Editing an antibody Fv against an actinomycete response regulator

The site on this target, a response regulator transcription factor from Actinomycetes, poses a problem of mixed chemistry. Its helices and loops set arginines, a lysine and several acids among leucines, so a binder must cover nonpolar surface while accommodating both signs of charge.

Target sequence: MSSREELTDRELSILRALQGPATQREIGAALFLSINTVKAYNKSLYRKLGVASRHDAVTAARELGLI

Starting antibody Fv: VH: QVQLVQSGAEVKKPGSSVKVSCKASGYGSNRYNINWVRQAPGQGLEWMGWIDPEDGRTYYNPKFKGRVTITADKSTSTAYMELSSLRSEDTAVYYCARQGRNYAMAYWGQGTTVTVSS VL: DIVMTQSPDSLAVSLGERATINCRSSQSLDYGFLPPRLEWYQQKPGQPPKLLIYKASNRFSGVPDRFSGSGSGTDFTLTISSLQAEDVAVYYCFHATRGPRTFGGGTKVEIK

Backbone model:
């Protein structure tokens, strides 16, 4: 087993929402999450993808076929 | 259970086009990317491209640039691959393959033989 | 494009013995901290390919535990720990990371 981590179902839900124009607060409202929880998921999924921005996260996810 | 059923064999002349269908059924039929993979007689596997059936986004192997078009009809859960300007080297079995939750090509159609001959 | 190079092209192994197939990518398949998107497919004559291994080391549902995958970066291995008659097939590695997806050239496994 590799020590690497897969994206969770919640992280994938956030990633799909990041494709559109919604702010982190709006994403939280849509998913019934606080803004701080959305920020935590963003930090986790950016780390796992090796990226530092929303644009790069969406680009990476599309290259990998995750979204 | 997930099942992919492809259209029947085709015999085509050089310069024409072929359009192969792939009807998906079972769980998740419109949620996961449909890939197209071909195999010439006695040769290895060659990835042609994929489509996200939810929004229609495609990604093509540049080797087929301008000749391949992948589409999907969400209402019938059917994907299509059209290859234009056919040449004899396009003679192959064409497979559709749907990704699973693991994002690998977990489910494969039976294959469609396309023969290009004068 | 990432080129996937398999070795050997063909392999003859006695029943019950270990078969080892290597796959090398022309670029690292690392992508952030995700598991490598390296897959292994089995194909028998007249049949479509069948998924065996995904994310380098995970067996797909229904795949016998004699099949195992390993590796990272550019070097990956499929191992069949005790070859069975039904394992006679061509095996392909495949990457799903950057750029167009590509298969390795295949390795034909036969009974010695």
């Amino acid at each position: 087993m590799s020590s690497r981590e897969e994206l969770t179902d919640r992280e994938l839900s956030i990633l799909r929402a990041l494709q559109g124009p919604a702010t982190q607060r709006e994403i939280g409202a849509a998913l019934f999450l606080s803004i701080n929880t959305v920020k935590a998921y963003n930090k986790s999924l950016y780390r796992k993808l090796g990226v530092a921005s929303r644009h790069d996260a969406v680009t990476a996810a599309r290259e990998l076929g995750l979204i | 259970q997930v099942q992919l059923v492809q259209s029947g064999a085709e015999v085509k002349k050089p310069g024409s086009s072929v359009k192969v269908s792939c009807k998906a059924s079972g769980y998740g039929s419109n949620r996961y990317n449909i890939n197209w993979v071909r195999q010439a007689p006695g040769q290895g596997l060659e990835w042609m491209g994929w489509i996200d059936p939810e929004d229609g986004r495609t990604y093509y192997n540049p080797k087929f640039k301008g000749r391949v078009t992948i589409t999907a009809d969400k209402s019938t859960s059917t994907a299509y691959m059209e290859l234009s300007s056919l040449r004899s080297e396009d003679t192959a079995v064409y497979y559709c393959a749907r990704q699973g939750r693991n994002y690998a090509m977990a489910y494969w159609g039976q294959g469609t033989t396309v023969t290009v001959s004068s | 494009d990432i080129v996937m190079t398999q070795s050997p092209d063909s392999l003859a192994v006695s029943l019950g013995e270990r078969a080892t197939i290597n796959c090398r990518s022309s670029q690292s398949l690392d992508y952030g901290f995700l598991p490598p998107r390296l897959e292994w497919y089995q194909q028998k004559p007249g049949q479509p390919p069948k998924l065996l291994i995904y994310k380098a080391s995970n067996r797909f549902s229904g795949v016998p535990d004699r099949f195992s995958g390993s590796g990272s970066g550019t070097d990956f291995t499929l191992t069949i720990s005790s070859l069975q008659a039904e394992d006679v097939a061509v095996y392909y590695c495949f990457h799903a990371t950057r750029g167009p997806r590509t298969f390795g050239g295949g390795t034909k496994v036969e009974i010695k």

Numbering is sequential along each chain shown, not by an antibody scheme. All structures and effects on binding are computed, with each verdict resting on how a structure prediction rates the interface, and none is measured. The starting design is the first lead; it has no reliably predicted position on the target, so its contacts are unknown.

Round 1. Light L34G removes a CDR-L1 leucine side chain whose partners are unknown. Predicted binding is reduced. The variant has no reliable placement either, so contacts offer no explanation, although glycine may loosen the loop and supplies less nonpolar surface.

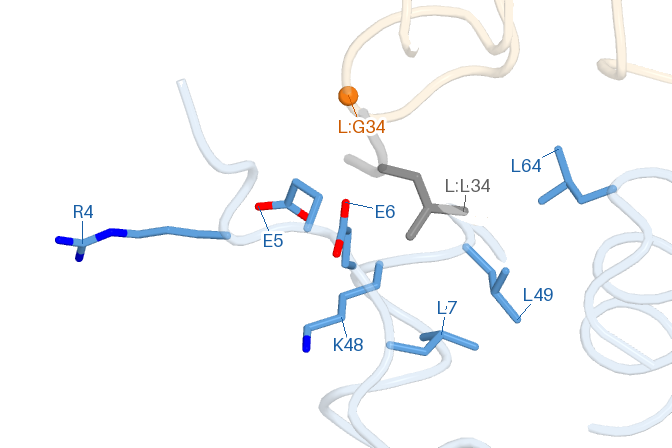
Light L34G near target Arg4, Leu7 and Lys48, with the old side chain in gray, the new in orange and target residues in blue. These views use one predicted model apiece and draw its polar contacts as dashes; a bond that most other predictions lack is treated as absent in the text.

Round 2. Heavy Y103L replaces a CDR-H3 tyrosine, also without assigned contacts. The edit reduces predicted binding, and placement remains uncertain. Loss of the ring or its hydroxyl could be responsible.

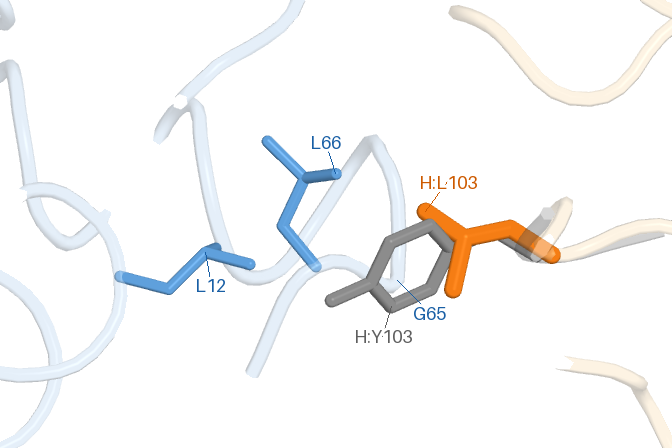
Heavy Y103L with target Leu12, Gly65 and Leu66.

Round 3. Light Y31L makes the same exchange in CDR-L1. Modelled binding is reduced. No dependable interface emerges to show why, but leucine lacks both tyrosine's flat surface and its side-chain hydrogen bonding.

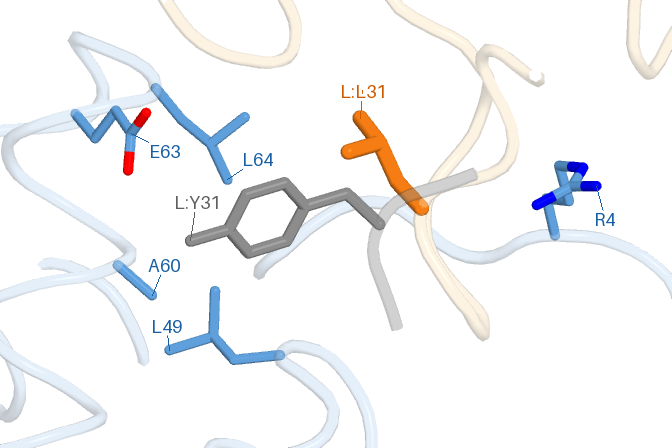
Light Y31L with target Ala60, Glu63 and Leu64.

Round 4. Heavy R57Y trades a CDR-H2 charge for a ring, and light G32W puts a bulky side chain into CDR-L1. Together they reduce predicted binding. With no trustworthy contacts before or after, neither can be singled out.

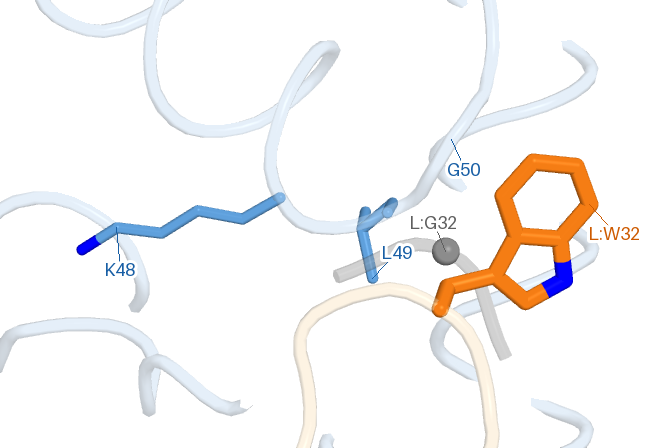
Light G32W with target Lys48, Leu49 and Gly50.

Round 5. Heavy D52S removes a CDR-H2 acid, while light P36I releases a proline constraint in CDR-L1. The result is reduced predicted binding, unexplained because the complex is still poorly defined.

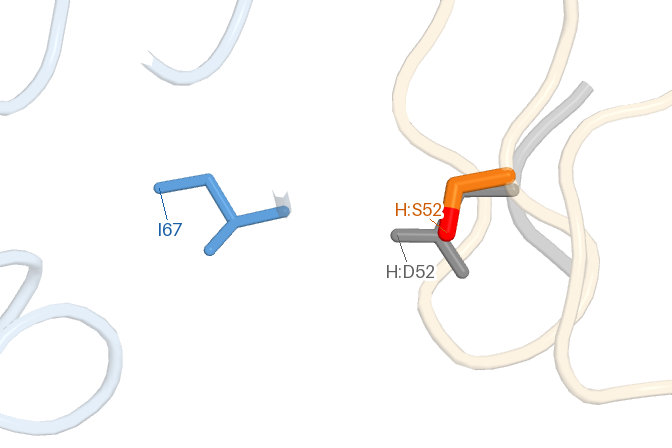
Heavy D52S with target Ile67.

Round 6. Light F33N and light L34F make one CDR-L1 position polar and move its aromatic ring to the next. Predicted binding is reduced. Although no contacts can be assigned, this suggests that the shifted ring does not compensate for the original pair.

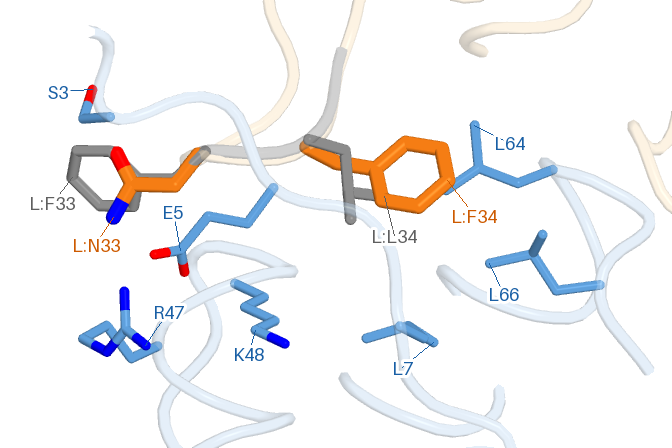
Light F33N and L34F with target Glu5, Leu7, Arg47 and Lys48.

Round 7. Heavy R101Y in CDR-H3 and light R37L in CDR-L1 each remove a positive charge. Computed binding is reduced, and the antibody remains unplaced. Poorer complementarity with the target's acids is a possible cause.

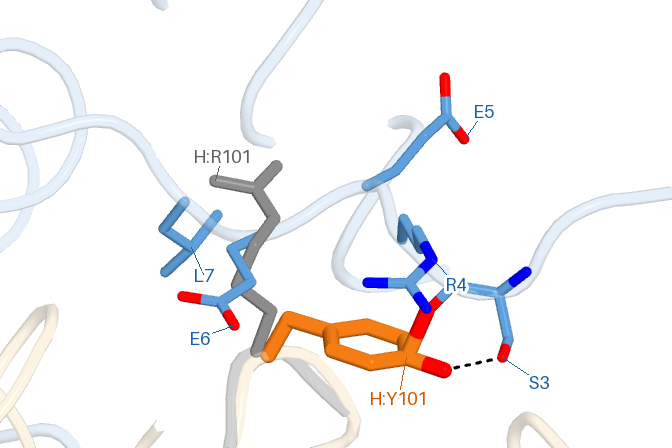
Heavy R101Y with target Arg4, Glu5 and Glu6, the old binder laid onto the new pose.

Round 8. Heavy R57K keeps the CDR-H2 charge in a different shape, and light G32R adds a long cation to CDR-L1. This pair reduces predicted binding, with no settled interface to reveal the cause.

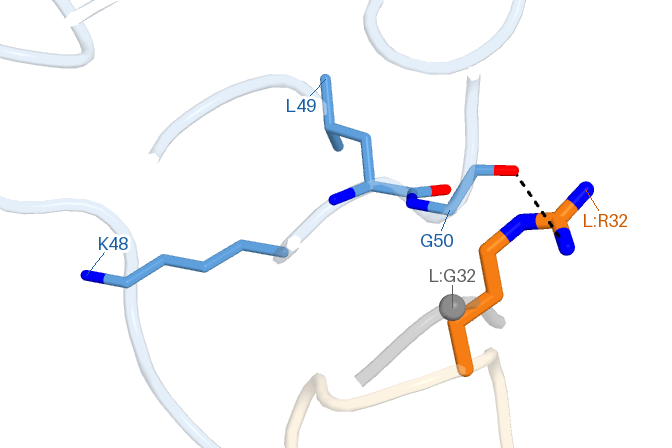
Light G32R with target Lys48, Leu49 and Gly50.

Round 9. Light G32R is now combined with light L34F, enlarging both CDR-L1 residues. Predicted binding is reduced. Crowding is plausible, but the placement is too uncertain to confirm it, and the starting design remains the current lead.

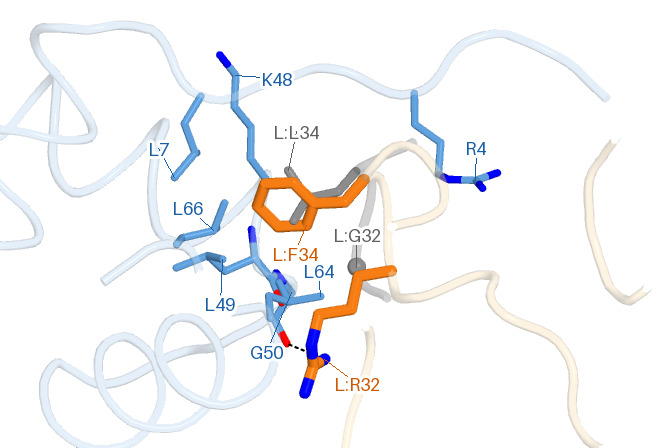
Light G32R and L34F with target Arg4, Leu7, Lys48 and Leu49.

Round 10. Heavy D55E lengthens a CDR-H2 acid of unknown contacts by one methylene. Predicted binding is improved, and this variant becomes the current lead. The antibody now has a defined position on the target, yet heavy Glu55 makes no consistent contact there, so direct interactions do not explain the gain.

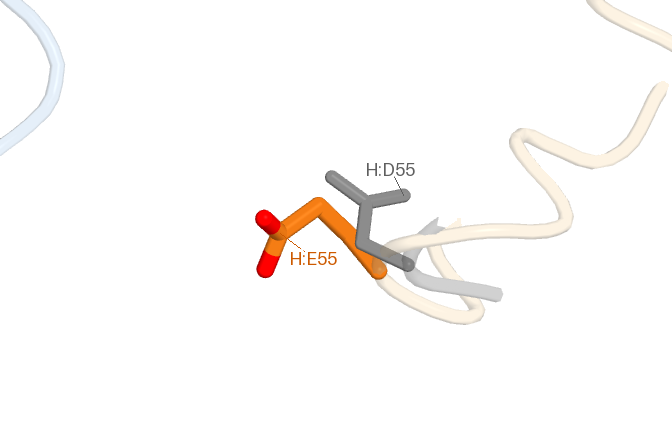
Heavy D55E, with no target residue close enough to be drawn.

Round 11. Light Y31L is paired with light A96P in CDR-L3. In the current lead, light Tyr31 rests against target Ala60 and Leu64 and hydrogen-bonds to target Glu63, while light Ala96 only grazes target Leu64. Predicted binding is greatly reduced. The defined placement disappears. Leucine cannot make the tyrosine's side-chain hydrogen bond and proline may distort CDR-L3, so either edit could contribute.

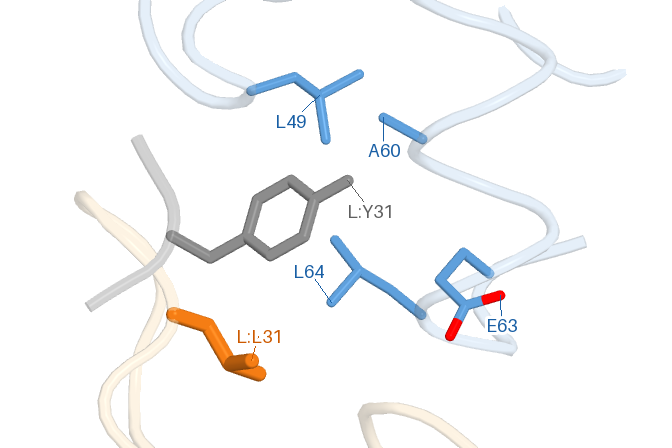
Light Y31L with target Leu49, Ala60, Glu63 and Leu64.

Round 12. Light G32Q alters a CDR-L1 glycine whose backbone hydrogen-bonds to target Arg4. This edit alone sharply reduces predicted binding. The complex again loses its defined arrangement. The loop probably needs glycine's small size or backbone freedom, consistent with the losses in rounds that place tryptophan or arginine here.

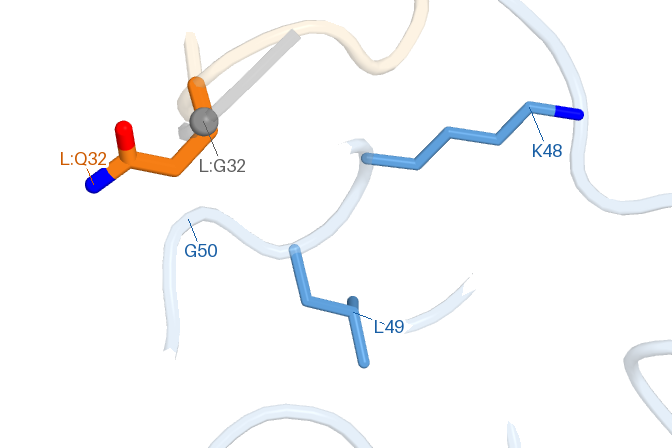
Light G32Q with target Lys48, Leu49 and Gly50.

Round 13. Heavy R31H changes a CDR-H1 arginine that lies against target Arg16, bringing like charges together. Light D30L changes a CDR-L1 aspartate that forms a salt bridge with target Arg4. Predicted binding is greatly improved, and both edits enter the current lead. Heavy His31 still contacts target Arg16, and light Leu30 packs against target Arg4. Light Pro35 also reaches that arginine, while light Phe33 shifts from target Arg47 to Lys48. Relief of repulsion and closer CDR-L1 packing may outweigh the lost salt bridge, but the edits are not tested separately.

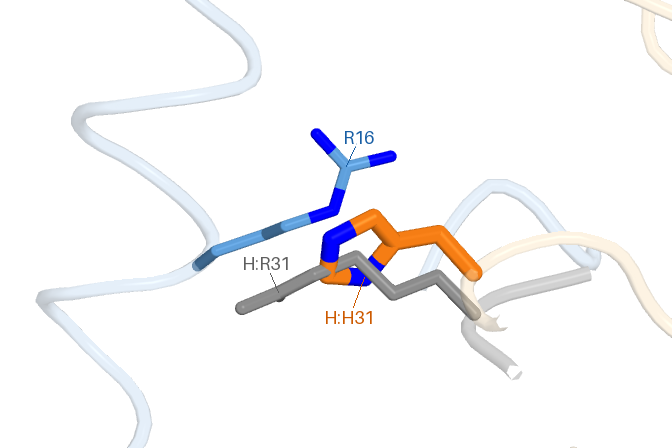
Heavy R31H with target Arg16.

Round 14. Heavy Y103F and light Y31L remove hydroxyls from CDR-H3 and CDR-L1. Heavy Tyr103 covers target Leu12 and Leu66 and hydrogen-bonds to target Arg16; light Tyr31 covers target Ala60, Glu63 and Leu64 and hydrogen-bonds to Glu63. A large reduction in predicted binding follows. Heavy Phe103 keeps its leucine contacts, light Leu31 retains only target Leu64, and neither hydrogen bond survives. Heavy His31 leaves target Arg16, heavy Arg57 loses its hydrogen bond to target Gln19, and light Phe33 returns from target Lys48 to Arg47. Heavy Trp50 gains packing on target Glu63 and Leu64, evidently not enough. The tyrosines probably help hold the antibody in register, though their shares cannot be separated.

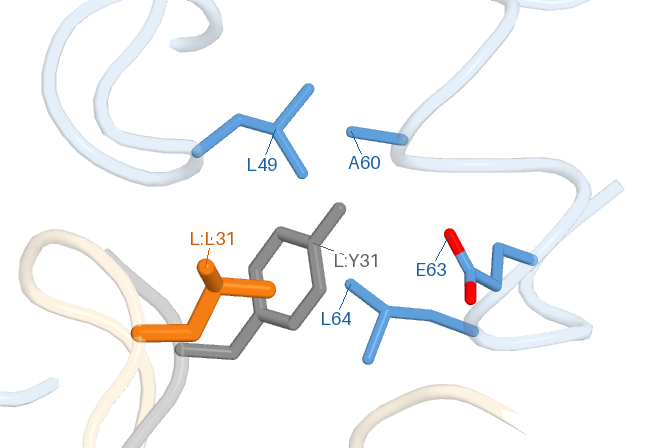
Light Y31L with target Ala60, Glu63 and Leu64.

Round 15. Light F33I in CDR-L1 accompanies light T97S in CDR-L3. Light Phe33 packs against target Lys48 and makes backbone-to-backbone hydrogen bonds with target Glu5 and Lys48, whereas light Thr97 merely brushes target Glu63 and Leu64. Modelled binding is greatly reduced. Both replacements keep those contacts, and light Ile33 adds packing on target Glu5. However, light Leu34 loses its backbone hydrogen bonds to target Arg4 and Lys48, and light Pro35 leaves target Glu5. New contacts from light Leu34 to target Glu6 and from the light Gly99 backbone to target Glu63 do not compensate. Branched isoleucine may displace its neighbours in the loop, although the serine edit cannot be excluded.

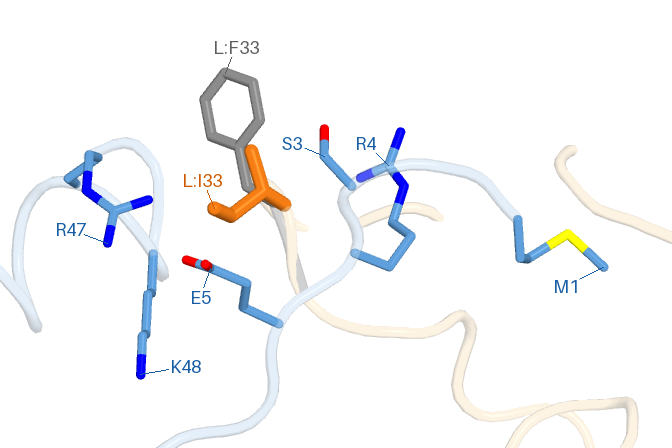
Light F33I with target Arg4, Glu5, Arg47 and Lys48.

Round 16. Heavy D52I and heavy E55D both lie in CDR-H2. Heavy Asp52 has only marginal contact with target Ile67, and heavy Glu55 hydrogen-bonds to target Gln19 in the current lead. The pair improves predicted binding and is carried forward. Heavy Ile52 remains marginal, and the restored heavy Asp55 has no stable partner, so the contacts do not account for the gain. Removing an acid near the target's nonpolar terminal residue might help, but that edit is not isolated.

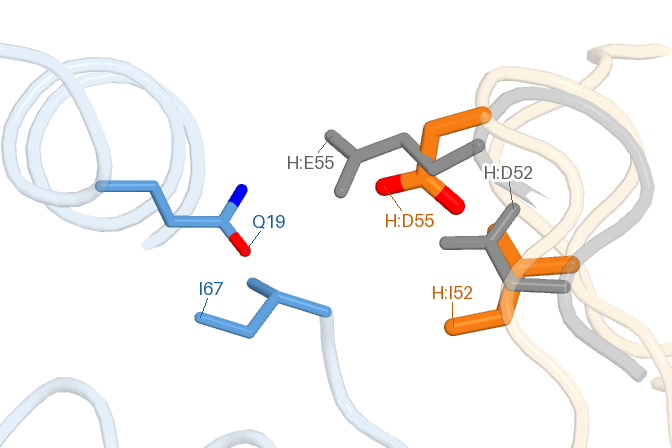
Heavy D52I and E55D with target Gln19 and Ile67.

Round 17. Light G99S adds a small polar side chain to a CDR-L3 residue at the fringe of target Glu63. Predicted binding is essentially unchanged, and the current lead is kept. Light Ser99 is equally peripheral, which probably explains the tolerance, although light Tyr31 no longer packs against target Glu63.

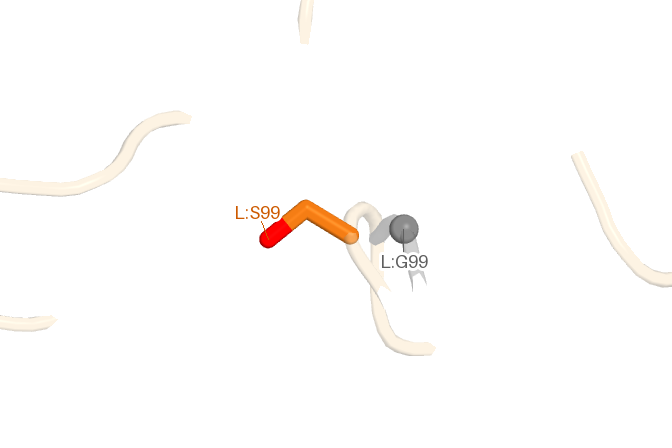
Light G99S, with no target residue close enough to be drawn.

The best design is the product of round 16. It differs from the start by heavy R31H, heavy D52I and light D30L, heavy position 55 having returned to aspartate. Its predicted binding is greatly improved, and its interface is modelled with confidence.

Final sequence: VH: QVQLVQSGAEVKKPGSSVKVSCKASGYGSNHYNINWVRQAPGQGLEWMGWIIPEDGRTYYNPKFKGRVTITADKSTSTAYMELSSLRSEDTAVYYCARQGRNYAMAYWGQGTTVTVSS VL: DIVMTQSPDSLAVSLGERATINCRSSQSLLYGFLPPRLEWYQQKPGQPPKLLIYKASNRFSGVPDRFSGSGSGTDFTLTISSLQAEDVAVYYCFHATRGPRTFGGGTKVEIK

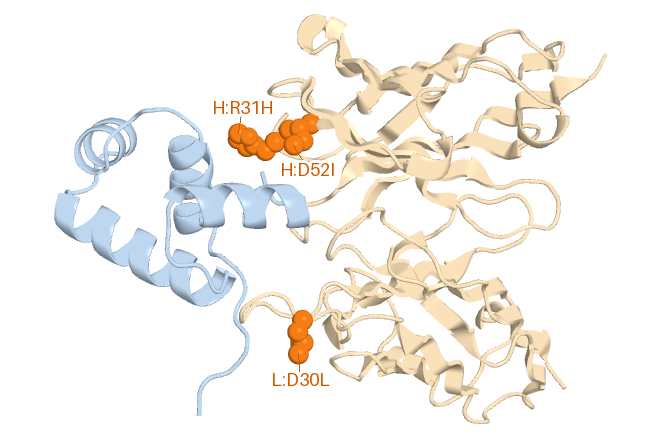
The whole final complex, with the target pale blue, the binder pale orange and side chains that differ from the start as orange spheres.

For this target, the predictions favor a CDR-L1 that lies along the Arg4 to Leu7 loop and the helix end at Lys48, held by backbone hydrogen bonds and nonpolar packing. Light Gly32 supplies a position without a side chain, light Phe33 an aromatic ring, and light Leu30, Leu34 and Pro35 nonpolar cover. Tyrosines that both pack and hydrogen-bond suit the mixed patches: light Tyr31 at target Ala60, Glu63 and Leu64, and heavy Tyr103 at target Leu12, Arg16 and Leu66.

Around these, the modelled interface pairs cations with the target's acids: heavy Arg101 with Asp9, and light Arg37 and Lys55 with Glu6. Heavy Arg57 hydrogen-bonds to target Gln19 despite lying near target Arg62, heavy Trp50 covers target Gly65, and light Arg98 and Arg101 engage the helix end at target Glu63 and Leu64. On evidence from paired edits, the predictions also favor histidine over arginine facing target Arg16, and isoleucine at heavy position 52. They disfavor enlarging light Gly32, replacing either tyrosine with leucine, stripping light Leu34, or disturbing the backbone hydrogen bonds of CDR-L1.